# Substitutions in a minibinder against a COQ10 START domain protein

The target is the coenzyme Q-binding protein COQ10 START domain-containing protein from unclassified Gammaproteobacteria.

Target sequence: MYALVNNIEAYPDFLSWCKTAQVTNKSETHLQATIAVEVGKIKQSFSTGNTMRPGRSINMQLVEGPFRFLSGCWRFEPQANQSCQIRLVIEFEFKNKLLKLALSHTFNHIMESMVDAFTRRAVEIYGKR

Starting minibinder sequence: IPPVIMEGLLDLAQLYLSIAFEPATMKILDEQLAEVERSRAWFEAKATDPEIKQIVKEATDEMAEIIKRKHERLRAQ

Structure prediction before any mutation:
Amino acid sequence: MYALVNNIEAYPDFLSWCKTAQVTNKSETHLQATIAVEVGKIKQSFSTGNTMRPGRSINMQLVEGPFRFLSGCWRFEPQANQSCQIRLVIEFEFKNKLLKLALSHTFNHIMESMVDAFTRRAVEIYGKR
Amino acid sequence: IPPVIMEGLLDLAQLYLSIAFEPATMKILDEQLAEVERSRAWFEAKATDPEIKQIVKEATDEMAEIIKRKHERLRAQ
Repeated sequence: MYALVNNIEAYPDFLSWCKTAQVTNKSETHLQATIAVEVGKIKQSFSTGNTMRPGRSINMQLVEGPFRFLSGCWRFEPQANQSCQIRLVIEFEFKNKLLKLALSHTFNHIMESMVDAFTRRAVEIYGKR
Repeated sequence: IPPVIMEGLLDLAQLYLSIAFEPATMKILDEQLAEVERSRAWFEAKATDPEIKQIVKEATDEMAEIIKRKHERLRAQ
């Protein structure tokens, strides 16, 4: 699961809201990602700085976008008899009241569906029926 | 929120994002300002909720200020 979530350039292949995804300055512990969102009429890019603990966590902090703040953390916990438990925590606020009024429902829906979207993609790629 | 009002808010939000985050020529800035003014007038005429009217007023004031600053930067080139 960690490798799938950290393969950001593949996001457009299975996330309907994600038109493009670019990664720069990638190392084992750091990268910058730029994500182009397209949902209905809304088209907007945002960028994050990600700090990784390989196999363990991915922390995301806003670099640029329509937010006052955005931060997130993926955690990947190995289980003794099972594959991996994943958790996502995201906190955000839009820059102004117009953006909050117009965009919050869509963005909340995207965030609430993220774990399920990656879980479904893992089954699709790694072959469970 | 009535559907026609929500559609107008989505259009205005996209215009805000274009003004705030996309590069523009002087011609594009002039077109964007005219669109901001038309949208503000539309909401004054069509929206009934005073909170929506206030949100639109504040956002369109901000958009006009961003356009003014971009105009000044382009003139300085």

Structures and binding changes alike are computed rather than measured, and reflect how a model judges each variant's predicted interface.

## Trial 1: A45E

Ala45, in the binder's second helix, has no stable contact with the target. With glutamate in its place, the design ranks about the same as the starting sequence, which remains the current lead. Glu45 does not engage the target either, so the added charge probably lies too far away to matter.

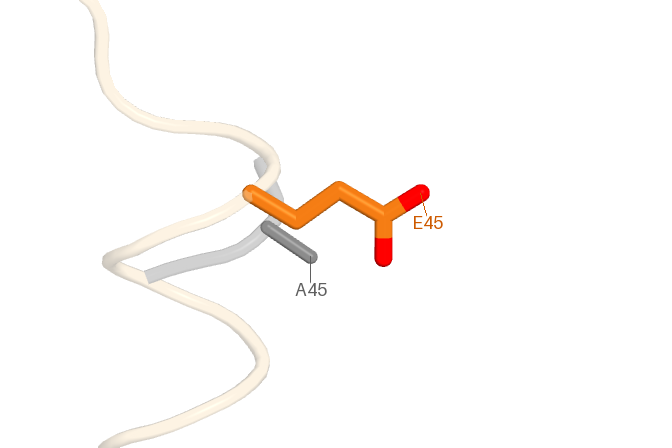
The A45E site, with the old side chain in gray and the new one in orange; target residues, blue in close-ups, are too distant to be drawn. Here and below, any dashes link polar atoms that lie close in one sampled model; only those that persist from model to model count as bonds in the text.

## Trial 2: A13S, Q14E and Y16F

In the binder's first helix, Ala13 grazes target Leu98, Leu99 and Ala102, Gln14 hydrogen-bonds to the backbone of target Lys43, and Tyr16 rests against target Leu99. The triple substitution ranks worse and is dropped.

Ser13 and Phe16 keep their predecessors' contacts, but Glu14 loses the hydrogen bond. Glutamate lacks glutamine's amide donor, which could explain the decline, although the other substitutions may contribute.

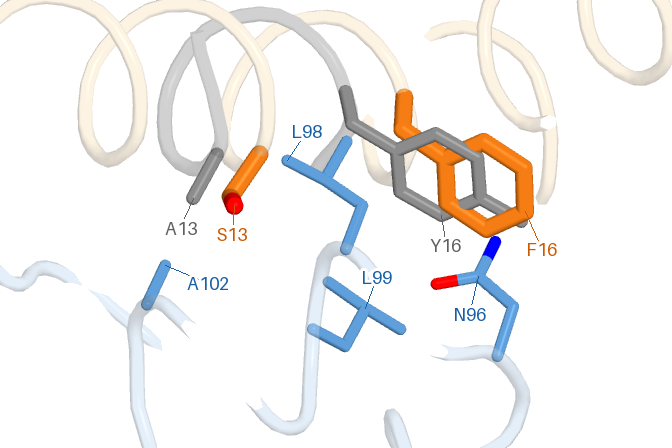
Y16F and A13S, with target Asn96, Leu98, Leu99 and Ala102.

## Trial 3: E22A, M26F and R73E

Binder Glu22 lies in a loop, Met26 in the second helix and Arg73 in the third, all without lasting target contact. This variant ranks better and becomes the current lead, carrying all three substitutions forward.

The new residues also stay clear of the target, so contacts do not explain the gain. An effect on the binder's own fold is possible, but no single substitution can be credited.

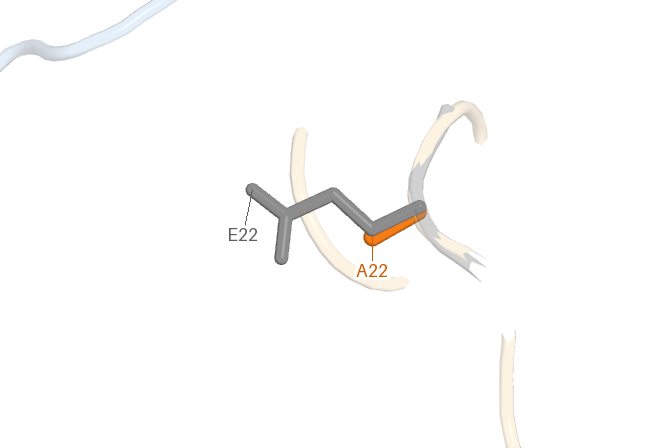
The E22A site, with no target residue near enough to draw.

## Trial 4: A45E

Glutamate again replaces binder Ala45, which is still outside the interface in the new lead. The ranking is essentially unchanged, and the substitution is not kept. As before, Glu45 finds no partner on the target, suggesting that this second-helix position accepts either side chain.

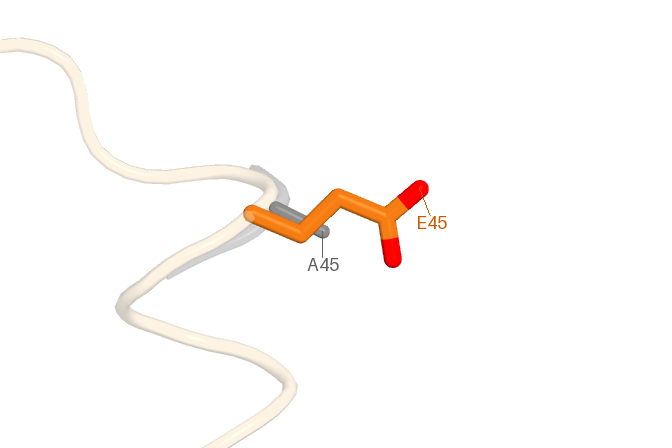
The A45E site, with no target residue in drawing range.

## Trial 5: Y16R and L17V

In the first helix, binder Tyr16 lies against target Asn96 and Leu99, while its neighbor Leu17 nestles among target Gln44, Pro66 and Leu99. Substituting both gives a design that ranks far worse, and the lead stands.

The binder can no longer be placed reliably, so the new contacts are unknown. Plausibly, arginine brings charge to a largely nonpolar patch while the shorter, β-branched valine underfills the leucine's space.

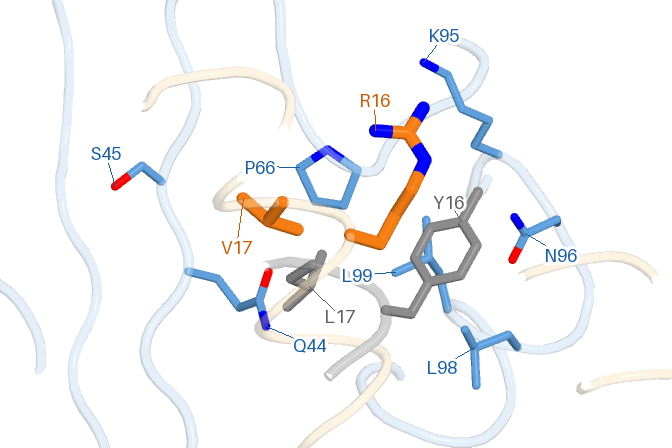
L17V and Y16R, with target residues including Gln44, Pro66, Asn96 and Leu99.

## Trial 6: E7S, Y16R and F21Y

Along the binder's first helix, Glu7 forms a salt bridge with target Lys41, Tyr16 meets target Asn96 and Leu99, and Phe21 covers target Gln44, Gly65, Pro66 and Lys95. The combination ranks far worse than the current lead and is discarded.

Ser7 hydrogen-bonds to target Lys41, but Arg16 only brushes target Asn96 and Leu98, and Tyr21 scarcely reaches target Gly65. Binder Leu17 also loses target Gln44, and binder Glu62 its hydrogen bond to target Asn96. The interface appears to loosen broadly. Y16R, shared with trial 5, is a suspect, though neither trial isolates it.

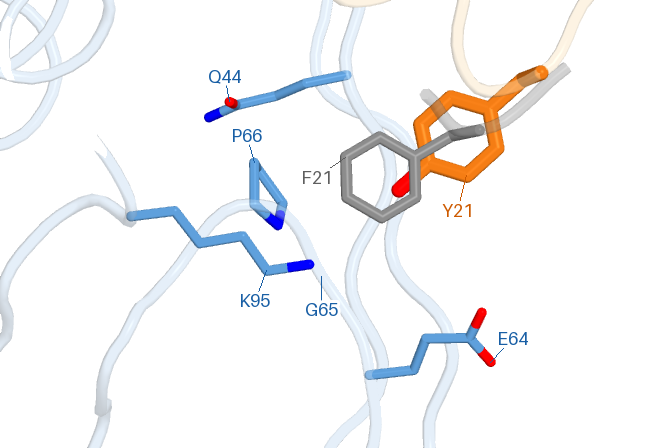
F21Y, with target Gln44, Glu64, Gly65, Pro66 and Lys95.

## Trial 7: F21N and A76N

Asparagine replaces both binder Phe21, which lies over the target surface around Gly65 and Pro66, and binder Ala76, which is off the interface in the third helix. The result ranks worse and is not retained.

Neither asparagine holds a target contact. Loss of the phenyl ring is the likelier cause, since a small polar amide cannot offer a broad face to proline and the adjoining backbone.

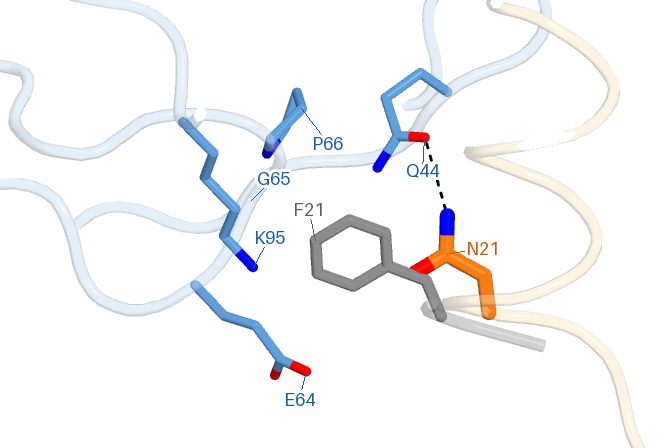
F21N, with target Gln44, Glu64, Gly65, Pro66 and Lys95.

## Trial 8: S18T, I28N and E73R

Binder Ser18, Ile28 and Glu73, in the first, second and third helices respectively, make no persistent target contact. The variant ranks roughly level with the current lead, which is retained.

The replacements gain no contacts. Because E73R restores the original arginine without evident cost, Glu73 may not be essential to the gain in trial 3, though the accompanying substitutions could mask an effect.

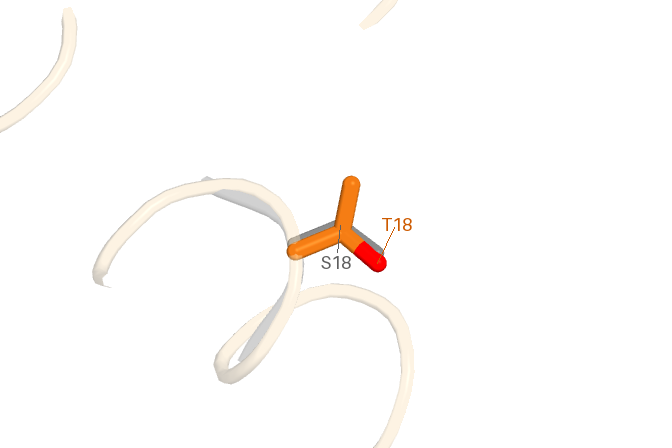
The S18T site, with no target residue close enough to show.

## Trial 9: Y16F and A59G

Binder Tyr16 contacts target Asn96 and Leu99, and binder Ala59, in the third helix, sits against target Leu98. Trimmed at both positions, the design ranks worse and is set aside.

Phe16 keeps target Leu99 but loses Asn96, and Gly59 only skims target Leu98, although binder Ile55 gains contact with target Leu101. The missing hydroxyl and methyl groups may loosen the fit, and glycine may also destabilize the helix.

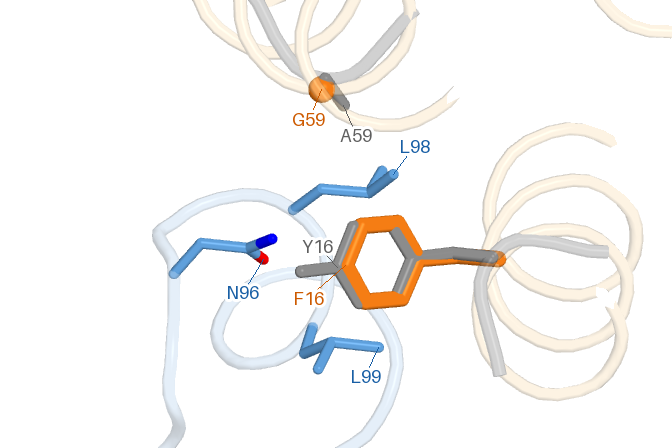
Y16F and A59G, with target Asn96, Leu98 and Leu99.

## Trial 10: M6A, Q32L and A34E

Met6, in the binder's first helix, lightly touches target Leu101, while Gln32 and Ala34 in its second helix have no regular target partner. Together the substitutions rank worse, leaving the lead unchanged.

None of the new residues engages the target. Losing methionine's marginal contact may matter, but the contacts alone explain this result poorly.

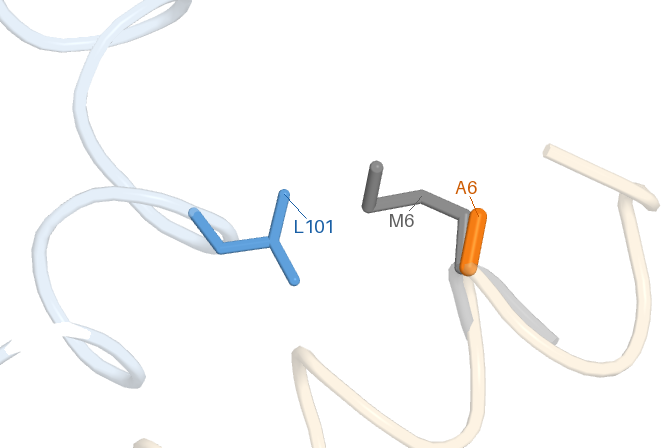
M6A, with target Leu101.

## Trial 11: S18T and H71K

Neither Ser18 in the binder's first helix nor His71 in its third maintains contact with the target. With both substituted, the design ranks better and takes over as the current lead.

Thr18 and Lys71 remain outside the interface, so the benefit is presumably indirect. S18T also appears in the neutral trial 8, but with different companions, so the credit cannot be assigned.

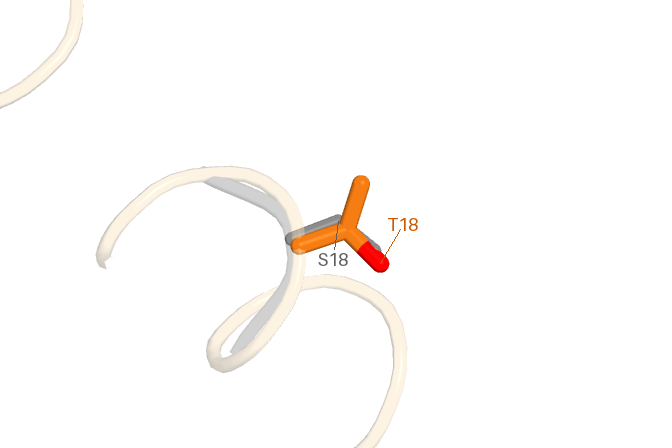
The S18T site, with no target residue near enough to appear.

## Trial 12: E7W, L10Q and Q14Y

In the binder's first helix, Glu7 pairs with target Lys41, and Leu10 lies against target Ile42 and Ala102. Binder Gln14 also touches that isoleucine and hydrogen-bonds to the backbone of target Lys43. This variant ranks far worse and is dropped.

The predicted placement is too uncertain to assign contacts. The substitutions remove a negative charge, a nonpolar side chain and a well-placed amide at once, which probably undermines the hold on this target strand and its adjoining loop.

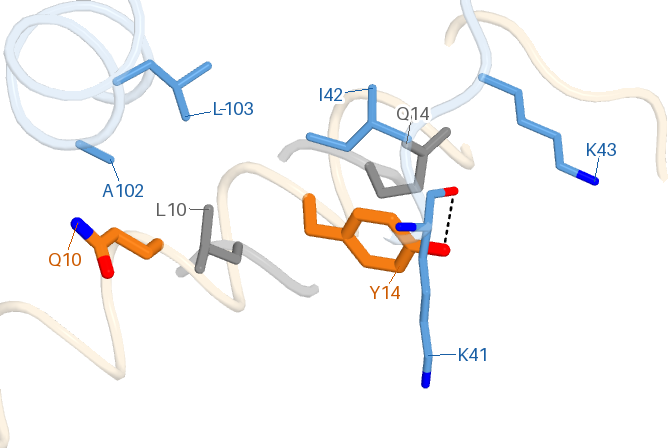
Q14Y and L10Q, with target Lys41, Ile42, Lys43, Ala102 and Leu103.

## Trial 13: L10R

Binder Leu10, which spans target Ile42 and Ala102, is now changed alone. Arginine here ranks worse, so leucine stays.

Arg10 makes only glancing contact with the same residues. A flexible, charged side chain seems a poor match for this nonpolar patch.

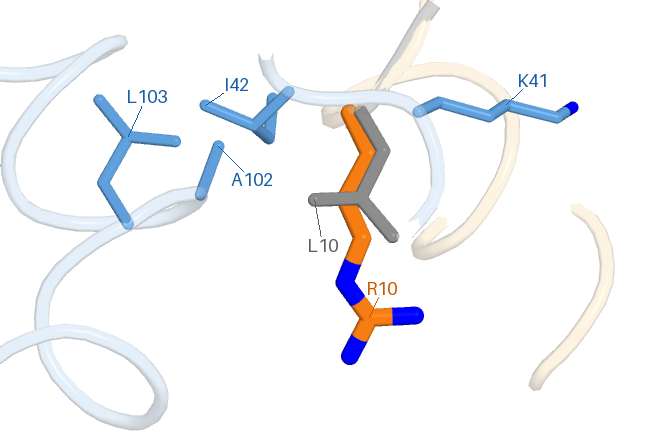
L10R, with target Lys41, Ile42, Ala102 and Leu103.

## Trial 14: E62P

From the third helix, binder Glu62 hydrogen-bonds to target Asn96. The proline variant ranks worse and is not adopted.

Pro62 has no sustained target contact. Proline both removes the hydrogen-bonding carboxylate and tends to distort helices, and either effect could account for the decline.

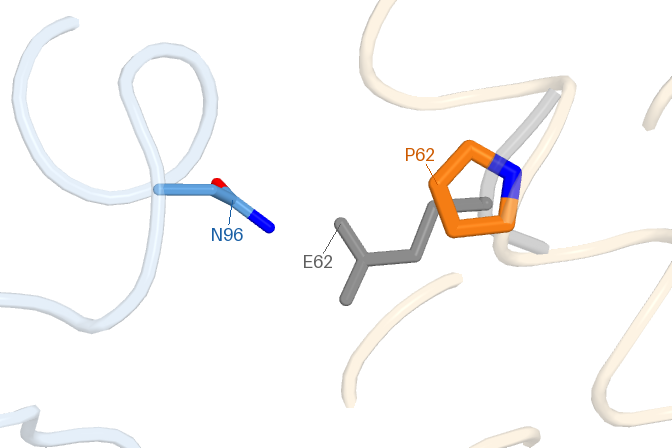
E62P, with target Asn96.

## Trial 15: I1P

Ile1, in the binder's N-terminal loop, leans on target Leu101. With proline here the design ranks better, and I1P joins the current lead.

Pro1 makes no consistent target contact, so the isoleucine's interaction appears dispensable. The contacts do not account for the improvement, though a more constrained terminus is one possibility.

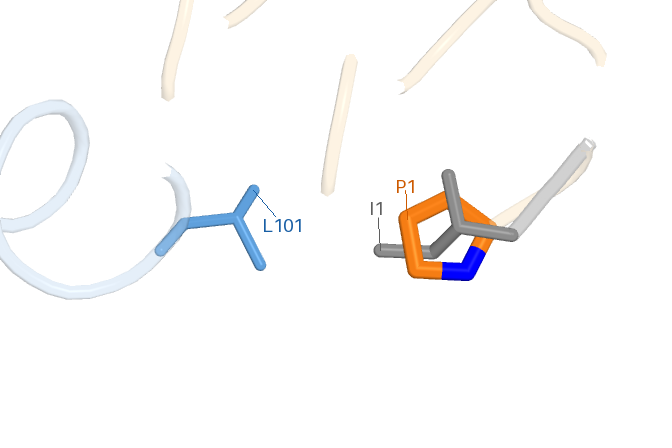
I1P, with target Leu101.

## Trial 16: L12E

Binder Leu12, in the first helix, rests on target Leu98. Glutamate leaves the ranking about where it is, and the lead keeps leucine.

Glu12 still lies against target Leu98. Its methylene groups may preserve the contact while its carboxylate points toward solvent, as is possible at the rim of an interface.

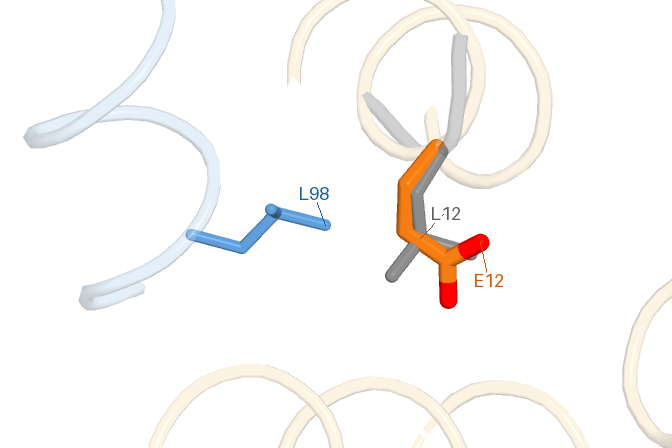
L12E, with target Leu98.

## Trial 17: L17R

Binder Leu17 fits among target Gln44, Pro66 and Leu99. Its arginine variant ranks far worse and is discarded.

Arg17 lies along target Lys43 and Gln44, giving up Pro66 and Leu99. Binder Gln14 also loses target Ile42, and binder Phe21 loses target Gln44 and Pro66. The charged side chain probably cannot occupy the leucine's site, and so unsettles its neighbors along the helix.

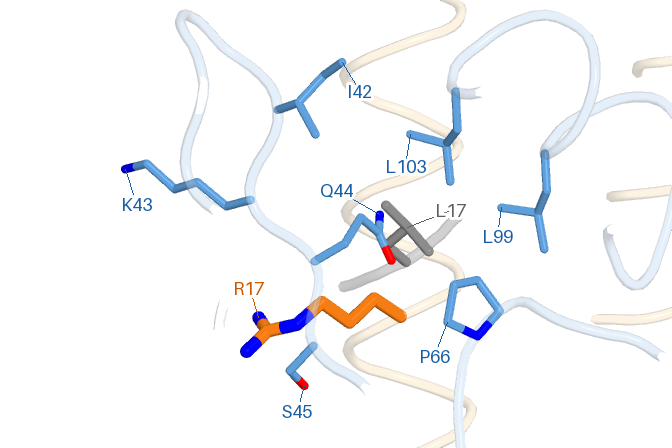
L17R, with target residues including Lys43, Gln44, Pro66 and Leu99.

## The final design and what the target favors

The best design overall is the lead from trial 15, which carries I1P, S18T, E22A, M26F, H71K and R73E. It ranks far better than the starting design, and its interface is predicted with confidence.

Final sequence: PPPVIMEGLLDLAQLYLTIAFAPATFKILDEQLAEVERSRAWFEAKATDPEIKQIVKEATDEMAEIIKRKKEELRAQ

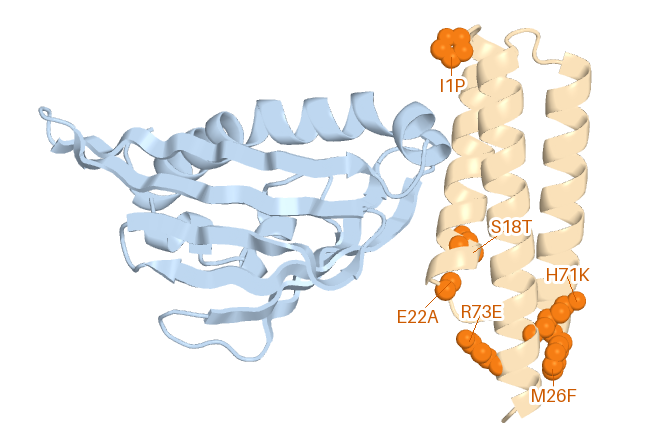
The whole final complex, with the target in pale blue, the binder in pale orange and side chains that differ from the start as orange spheres.

None of the retained substitutions makes steady target contact, so the predictions favor preserving the central interface while varying positions around it. The binder's first helix carries most of that interface. Single substitutions support leucine at position 17, against target Gln44, Pro66 and Leu99, and at position 10, against target Ile42 and Ala102. Combined substitutions suggest, less directly, a preference for binder Phe21 over target Gly65 and Pro66, binder Tyr16 against target Leu99, and the amide of binder Gln14 at the backbone of target Lys43.

Around this core, acidic binder Glu7 and Asp11 pair with target Lys41, and binder Leu9 meets target Leu101. The binder's third helix sets nonpolar Ile55 and Ala59 against target Leu98, and its Glu62 hydrogen-bonds to target Asn96. Binder Leu9, Asp11 and Ile55 remain untested, while positions 12 and 45 tolerate glutamate.

The predictions disfavor arginine at binder position 10 and especially 17, and proline at 62. With less certainty, they also disfavor arginine at 16, glutamate at 14, a more polar side chain at 21 and glycine at 59.